# Mutating a nanobody against YlqD

The target is the YlqD protein from Bacillaceae, possibly a single domain of it: MNIIKKVTVKKIVTDDSKAQLSEEYQLKIFKLEQECEQLKFEQKKLEQRSASKKADIAVKFKKEITNRKDHIKWYTYKLEQLEILPIGSEMNDGEVEALITIEEGMNWDNLTEEKSIIVKDGIITKIT

The starting binder is a nanobody (VHH): EVQLVESGGGLVQAGGSLRLSCVASGIISKFSPMAWYRQPPGNERDWVATIVYKNTRYADSVKGRFTVSRDNAKNTLYLQMNSLEPEDTATYYCWDELSDIWGQGTLVTVSS

Structure prediction before any mutation:
């Protein structure tokens, strides 16, 4: 009989992984800034076409722009946190599912014990 | 409260160069996105350049001529403007994304 067990994946912070993630967050911020500018342009265009609905248009577009600005703040916070993470520390990077064969006589507590896969620069370094 | 103060504007002949400075009165995170905008006379404010940490982006109209940079130790944002054209005439504004604070602006006039 087989059961599915979730196993935590943890990544070791290295100079390379830190730099890659920092670049990713910076690029996400630029994409969100670009979306804000596109929204402002579309808002102006729609307001010119429908002057009587200007207030309603502004409310709708402000909601969309505010959402992007909130994500910019979030990615900026992630950059700050990444800066202070020590090299060699572990960060959670989701879970994988393991197929485990169970038989009579096995210890149940050992089967349900939490397991983690530790990855450093793409290489599994430890399984606990 | 953070305040932003631009300086370095003035009158320059076409083809000339200017360097604008934006000094913050308080501490701004080196990760905070900062930008330059400009408002030509009688027109709306247009985006010029943005810096996010180590990465920069530019409006097509200034790409290759303008360079944005920051000196975190001096809490200052710079805009180096080269090969200036009369169409670059505008009041230039500094902006900090996280605080949503604008400077008061510095006037740049490019004569032909």
């Amino acid at each position: 009989m087989n059961i599915i067990k979730k196993v935590t994946v943890k990544k070791i912070v290295t100079d390379d992984s830190k730099a890659q993630l920092s670049e990713e967050y910076q690029l996400k911020i630029f994409k969100l800034e670009q979306e804000c500018e596109q929204l402002k342009f579309e808002q102006k265009k729609l307001e010119q076409r429908s002057a009587s609905k200007k207030a309603d248009i502004a409310v709708k577009f402000k909601k969309e722009i505010t959402n992007r600005k909130d994500h910019i703040k979030w990615y900026t916070y992630k950059l700050e946190q990444l800066e202070i993470l020590p090299i060699g520390s572990e960060m959670n990077d989701g879970e994988v599912e393991a197929l485990i064969t169970i038989e009579e006589g096995m210890n149940w507590d050992n089967l349900t014990e939490e397991k983690s896969i530790i990855v450093k620069d793409g290489i599994i370094t430890k399984i606990t | 409260e953070v305040q932003l103060v631009e300086s370095g504007g003035g009158l320059v002949q076409a083809g000339g160069s200017l360097r604008l400075s934006c000094v913050a009165s308080g501490i701004i995170s080196k990760f905070s996105p900062m930008a330059w905008y400009r408002q030509p006379p009688g027109n709306e404010r247009d985006w010029v350049a943005t810096i996010v940490y180590k990465n920069t982006r530019y409006a097509d109209s200034v790409k290759g001529r303008f360079t944005v940079s920051r000196d975190n130790a001096k809490n200052t944002l710079y805009l180096q403007m080269n090969s200036l054209e009369p169409e670059d005439t505008a009041t230039y504004y500094c902006w900090d994304e996280l605080s949503d604070i604008w400077g008061q602006g510095t006037l740049v006039t490019v004569s032909s």

Numbering runs sequentially along each chain, without antibody conventions. The site is helical. Target Q26, I29 and F30 face the binder's CDR2 loop, target L79, E80 and E83 face CDR1, and target I72, K73 and T76 face CDR3.

All structures and changes in binding here come from computation, not experiment. Each candidate carries mutations in the binder and is compared with the parent, the best design so far.

## T56→Y

Within the binder, the T56→Y change is predicted to leave affinity about the same, so the parent stays. Threonine and tyrosine both only graze target F30, suggesting that this CDR2 position offers a ring little to grip. Nearby, binder Y53 gains contacts with target L79 and E83, without evident benefit.

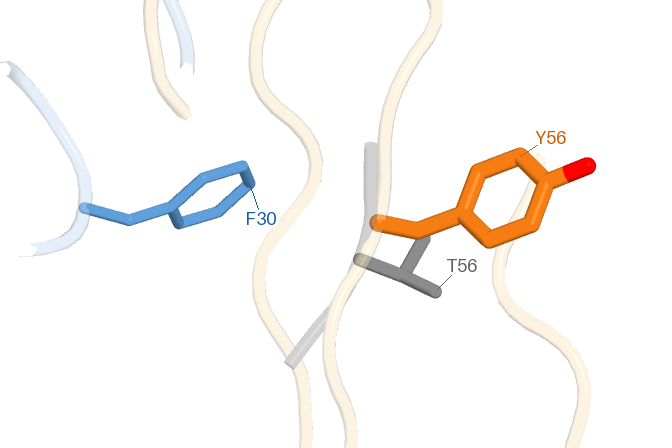
T56→Y near target F30, with the old side chain gray, the new one orange and target residues blue. The close-ups each come from a single predicted structure, whose polar contacts are dashed; the text follows the consensus of the predictions, so the two can differ.

## V52→N

The V52→N variant is expected to be less able to bind, and is dropped. Valine packs against target Q26, I29 and F30, whereas asparagine keeps only I29. Binder K54 and N55 also lose hydrogen bonds to target Q26 and E23, respectively. A polar amide probably suits this largely greasy patch poorly.

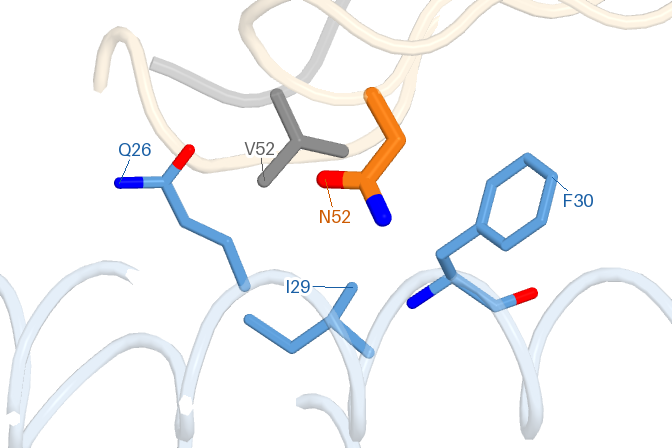
V52→N with target Q26, I29 and F30.

## T50→N/L98→F

T50→N/L98→F is predicted to weaken binding greatly, and is discarded. In the parent, binder T50 rests on target F30, and binder L98 on target K73 and T76. The candidate has no reliable docking arrangement, so its contacts cannot be read, and neither mutation can be blamed alone.

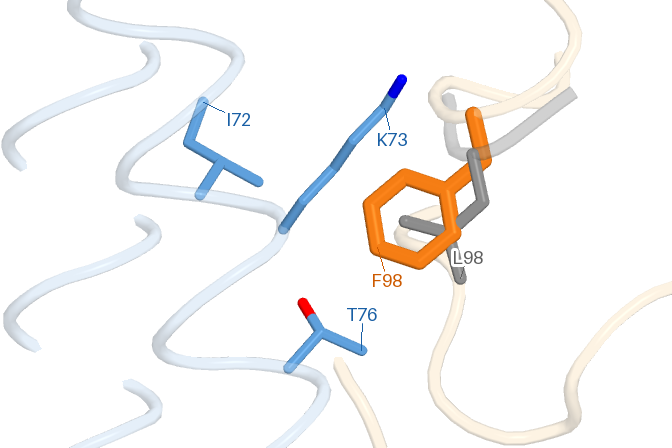
L98→F with target I72, K73 and T76.

## F31→Y/N55→Y

Together, the F31→Y/N55→Y changes increase predicted affinity, and this candidate becomes the parent. In CDR1, binder F31 packs on target L79, E80 and E83. Tyrosine trades the E80 contact for target Q26 and adds a hydrogen bond to E83.

In CDR2, binder N55 hydrogen-bonds to target E23 and Q26 and touches F30. Tyrosine keeps the E23 bond and F30 contact, and packs on target Q26 and L27. Both sites seem to suit a ring with a polar tip, though the credit cannot be divided.

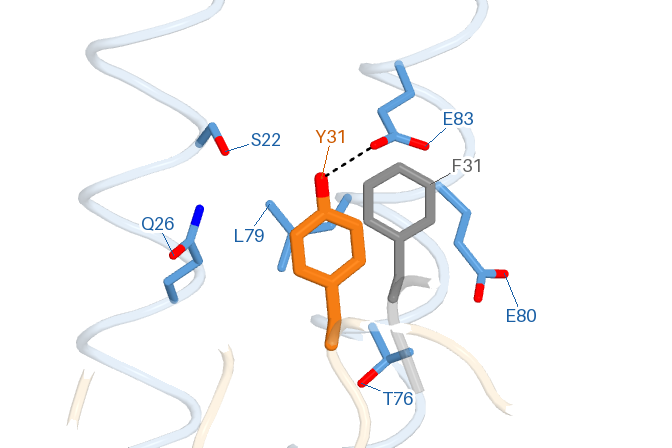
F31→Y with target Q26, L79, E80 and E83 among its neighbors.

## L98→M

The L98→M variant is modelled as about equally able to bind, and the parent is retained. Methionine lies against target K73 and T76, just as leucine does. Lysine's stem and threonine's methyl group offer nonpolar surface, which either side chain can plausibly cover.

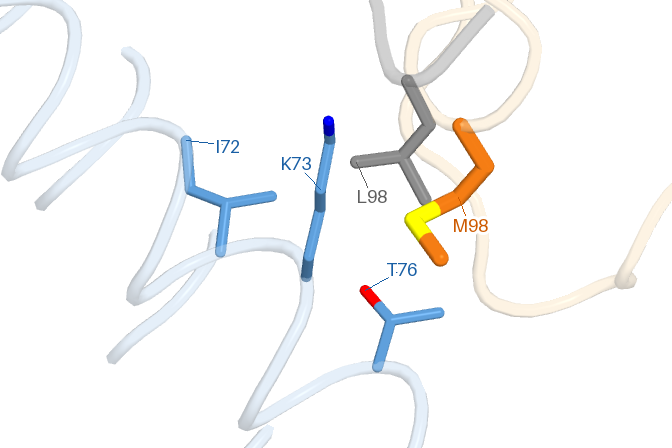
L98→M with target I72, K73 and T76.

## Y55→Q

Y55→Q weakens predicted binding and is not kept. Glutamine still packs on target Q26 and F30 and gains a backbone-mediated hydrogen bond with Q26, but it loses the bond to target E23 and the contact with L27. Tyrosine's reach and broad face therefore appear to matter here.

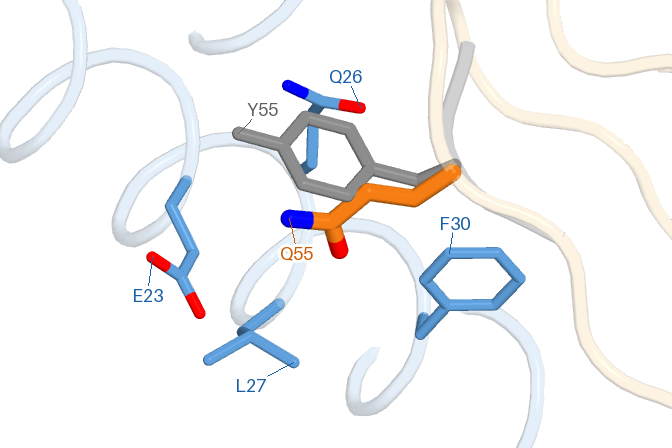
Y55→Q with target E23, Q26, L27 and F30, the old binder laid onto the new pose.

## K30→T/Y31→D

The K30→T/Y31→D changes sharply decrease computed affinity, so the parent stands. No dependable bound structure emerges. The pair removes binder K30's salt bridge to target E83 and binder Y31's ring, while introducing an acid near target E80 and E83. Lost packing and charge repulsion could both contribute.

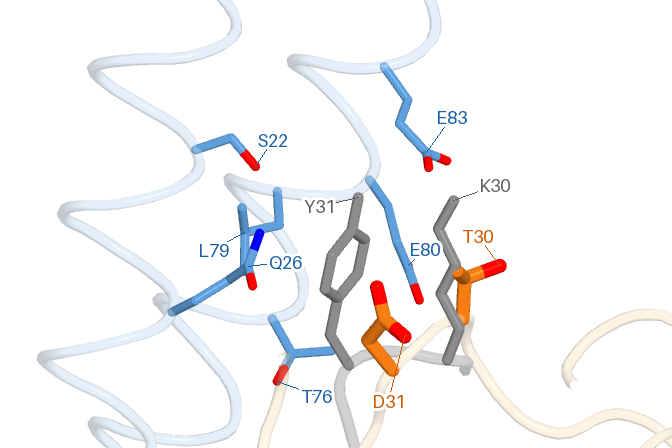
K30→T/Y31→D laid onto the parent's pose, with target Q26, L79, E80 and E83.

## K30→L

The K30→L variant is predicted to bind less well, and is set aside. Lysine pairs with target E83, while leucine makes no lasting contact with the target. With this position changed alone, the result suggests that the salt bridge is worth keeping.

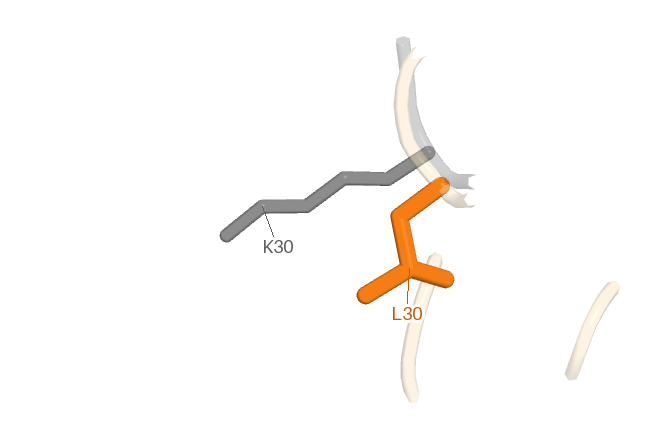
K30→L, the old binder laid onto the new pose, with no target residue close enough to draw.

## P33→W/T50→N

P33→W/T50→N is expected to weaken binding severely, and is rejected. In the parent, binder P33 nestles against target I29, E33 and I72, and binder T50 touches target E33. The candidate finds no convincing placement. Tryptophan may be too large for proline's space, but T50→N also appeared in an earlier poorly scoring pair, so the cause is unresolved.

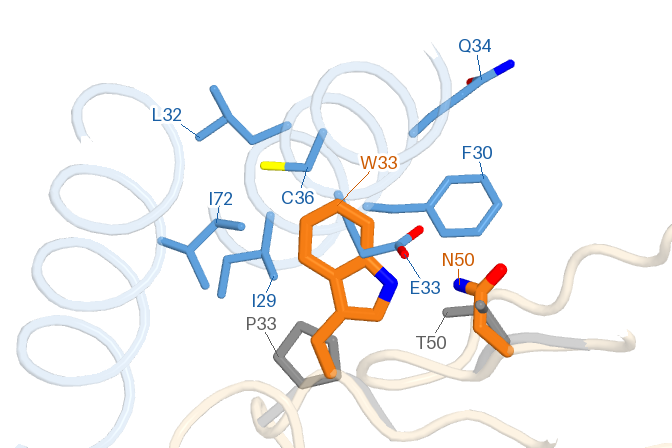
P33→W/T50→N laid onto the parent's pose, with target I29, F30, E33 and I72.

## L98→Q

Within the binder, the L98→Q change decreases predicted affinity and is not carried forward. Leucine's packing on target K73 and T76 gives way to glancing contact with target T76 and E80. Since the similarly sized methionine is tolerated, glutamine's polarity is the likely problem.

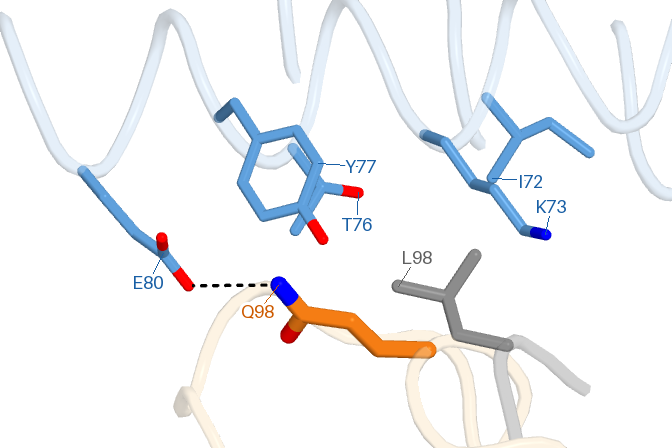
L98→Q with target K73, T76 and E80.

## R57→H

The R57→H variant is expected to bind about as well as the parent, which remains in place. Histidine preserves arginine's packing on target F30 and Q34 but loses its salt bridge to target E33. Elsewhere, binder W47 gains contact with target E37, and binder E44 loses its pairing with target K44. Packing may matter more than charge at position 57.

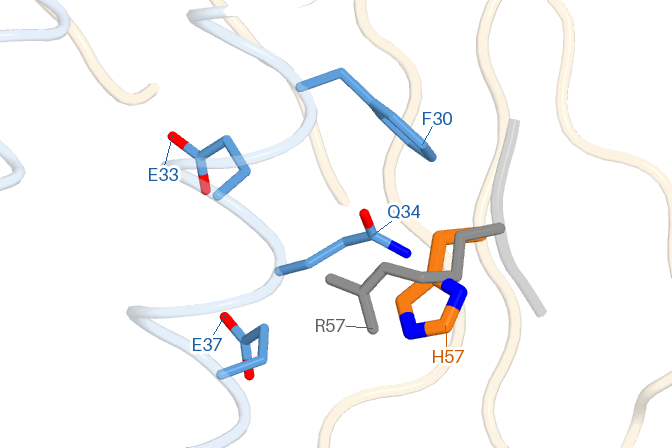
R57→H with target F30, E33, Q34 and E37.

## S29→D/L98→P

S29→D/L98→P greatly weakens predicted binding, and the parent is kept. Binder S29 hydrogen-bonds to target E80, which aspartate might repel. Proline could distort CDR3 and give up leucine's packing on target K73 and T76. With no trustworthy model of the complex, both explanations remain guesses.

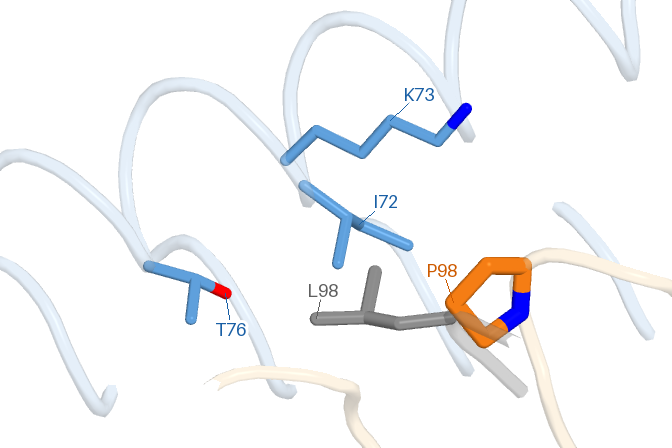
L98→P with target I72, K73 and T76.

## V52→E/Y55→R

The V52→E/Y55→R changes cause a large drop in computed affinity and are abandoned. They put charges where binder V52 covers target I29 and F30, and where binder Y55 covers target Q26, L27 and F30. No credible binding geometry results. Burying charge against this patch is probably costly, although the two effects are not separated.

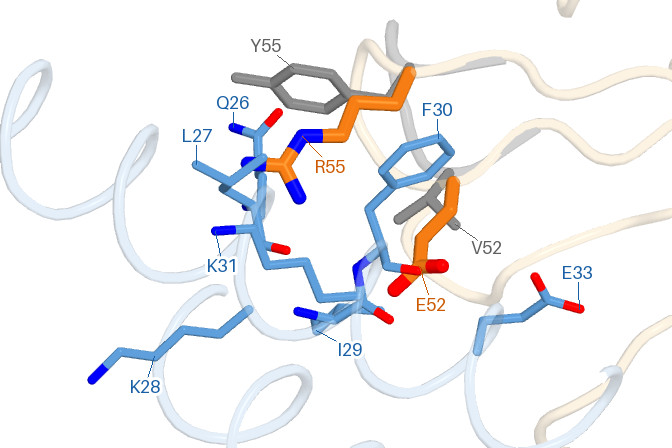
V52→E/Y55→R laid onto the parent's pose, with target Q26, L27, I29 and F30.

## Y31→W/V52→L

The Y31→W/V52→L variant is modelled as roughly equal in binding, so it does not replace the parent. Tryptophan repeats tyrosine's packing on target Q26, L79 and E83, and its hydrogen bond to E83. Leucine keeps valine's contacts with target I29 and F30 and adds Q26. Preserving the chemistry seems to be tolerated, but the extra bulk brings no net gain.

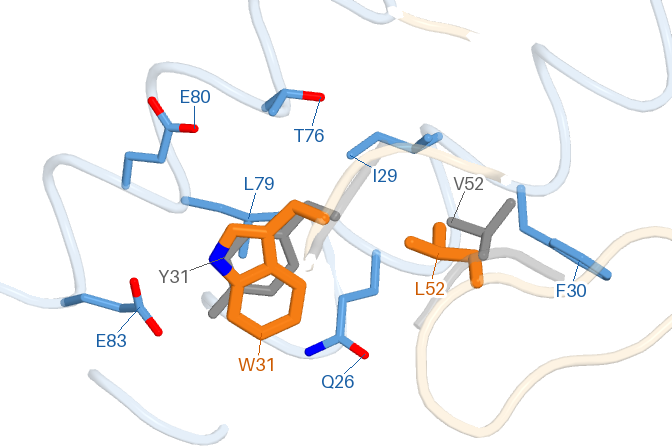
Y31→W/V52→L with target Q26, I29, F30, L79 and E83.

## Y53→V

Y53→V strengthens predicted binding, making this candidate the new parent. Both side chains pack on target Q26. Meanwhile binder Y31 loses contact with target Q26, and binder T50 with target E33. The contacts do not explain the gain.

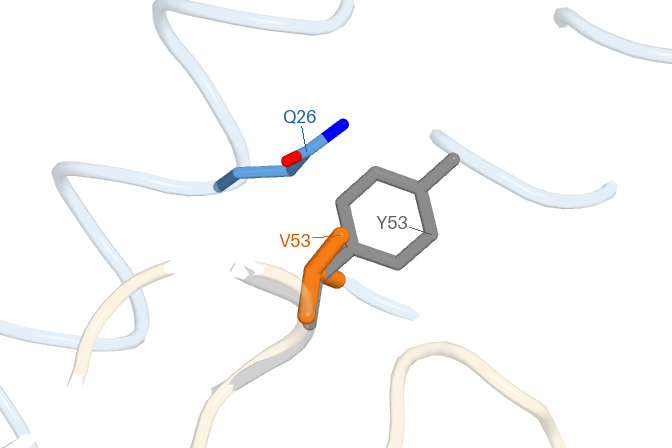
Y53→V with target Q26.

## R57→M

Within the binder, the R57→M change increases predicted affinity and is carried forward. In this parent, arginine packs on target F30, Q34 and E37. Methionine keeps these contacts and adds packing on target E33. Its flexible, uncharged chain may fit along the helix better than either arginine or histidine's ring.

Other contacts shift too. Binder Y37 moves its hydrogen bond from target E37 to K40, binder E97 gains a salt bridge to target K69, and binder E44 loses its own to target K44. The benefit may therefore extend beyond the mutated position.

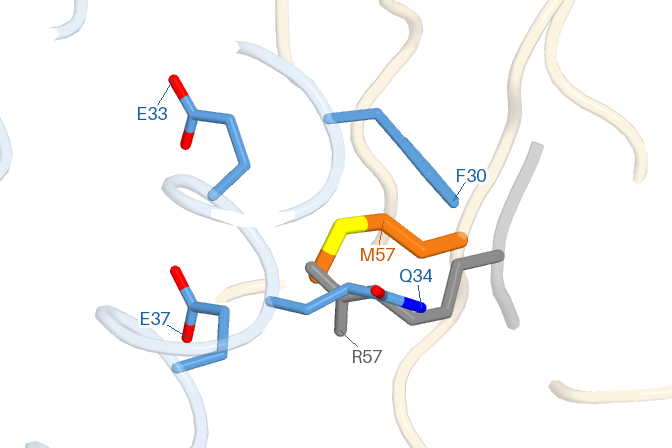
R57→M with target F30, E33, Q34 and E37.

## The final design

The best design overall combines F31→Y/Y53→V/N55→Y/R57→M: EVQLVESGGGLVQAGGSLRLSCVASGIISKYSPMAWYRQPPGNERDWVATIVVKYTMYADSVKGRFTVSRDNAKNTLYLQMNSLEPEDTATYYCWDELSDIWGQGTLVTVSS

It is predicted to bind far better than the starting nanobody, with a confidently modelled interface.

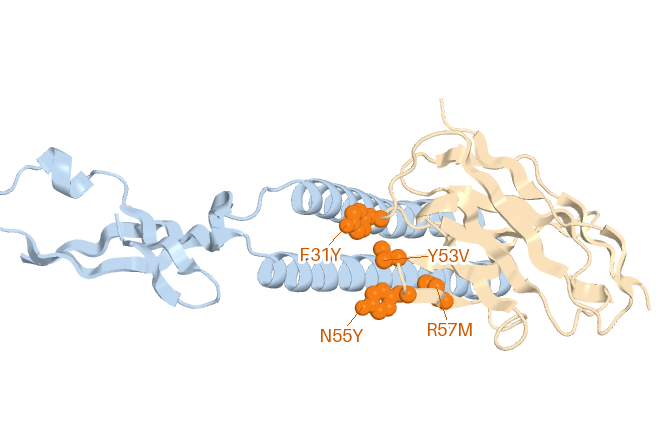
The final complex, with the target pale blue, the binder pale orange and side chains that differ from the start as orange spheres.

## What this target wants from a binder

Along the helix bearing target F30, the predictions favor nonpolar packing from CDR2. That means valine at binder position 52, tyrosine at 55 to cover target L27 and bond to E23, and methionine at 57. Valine is preferred to tyrosine at 53, while a ring at 56 adds little.

Around target E80 and E83, they favor lysine at binder position 30 and an aromatic hydrogen-bond donor at 31, with serine retained at 29. Against target K73 and T76, binder position 98 suits leucine or methionine.

The predictions argue against polar amides at binder position 52 or 98, glutamine in place of Y55, and loss of the lysine at 30. Acids at 29 or 31, charges at 52 or 55, tryptophan at 33, asparagine at 50, and phenylalanine or proline at 98 also warrant caution, though each was tried only as part of a pair.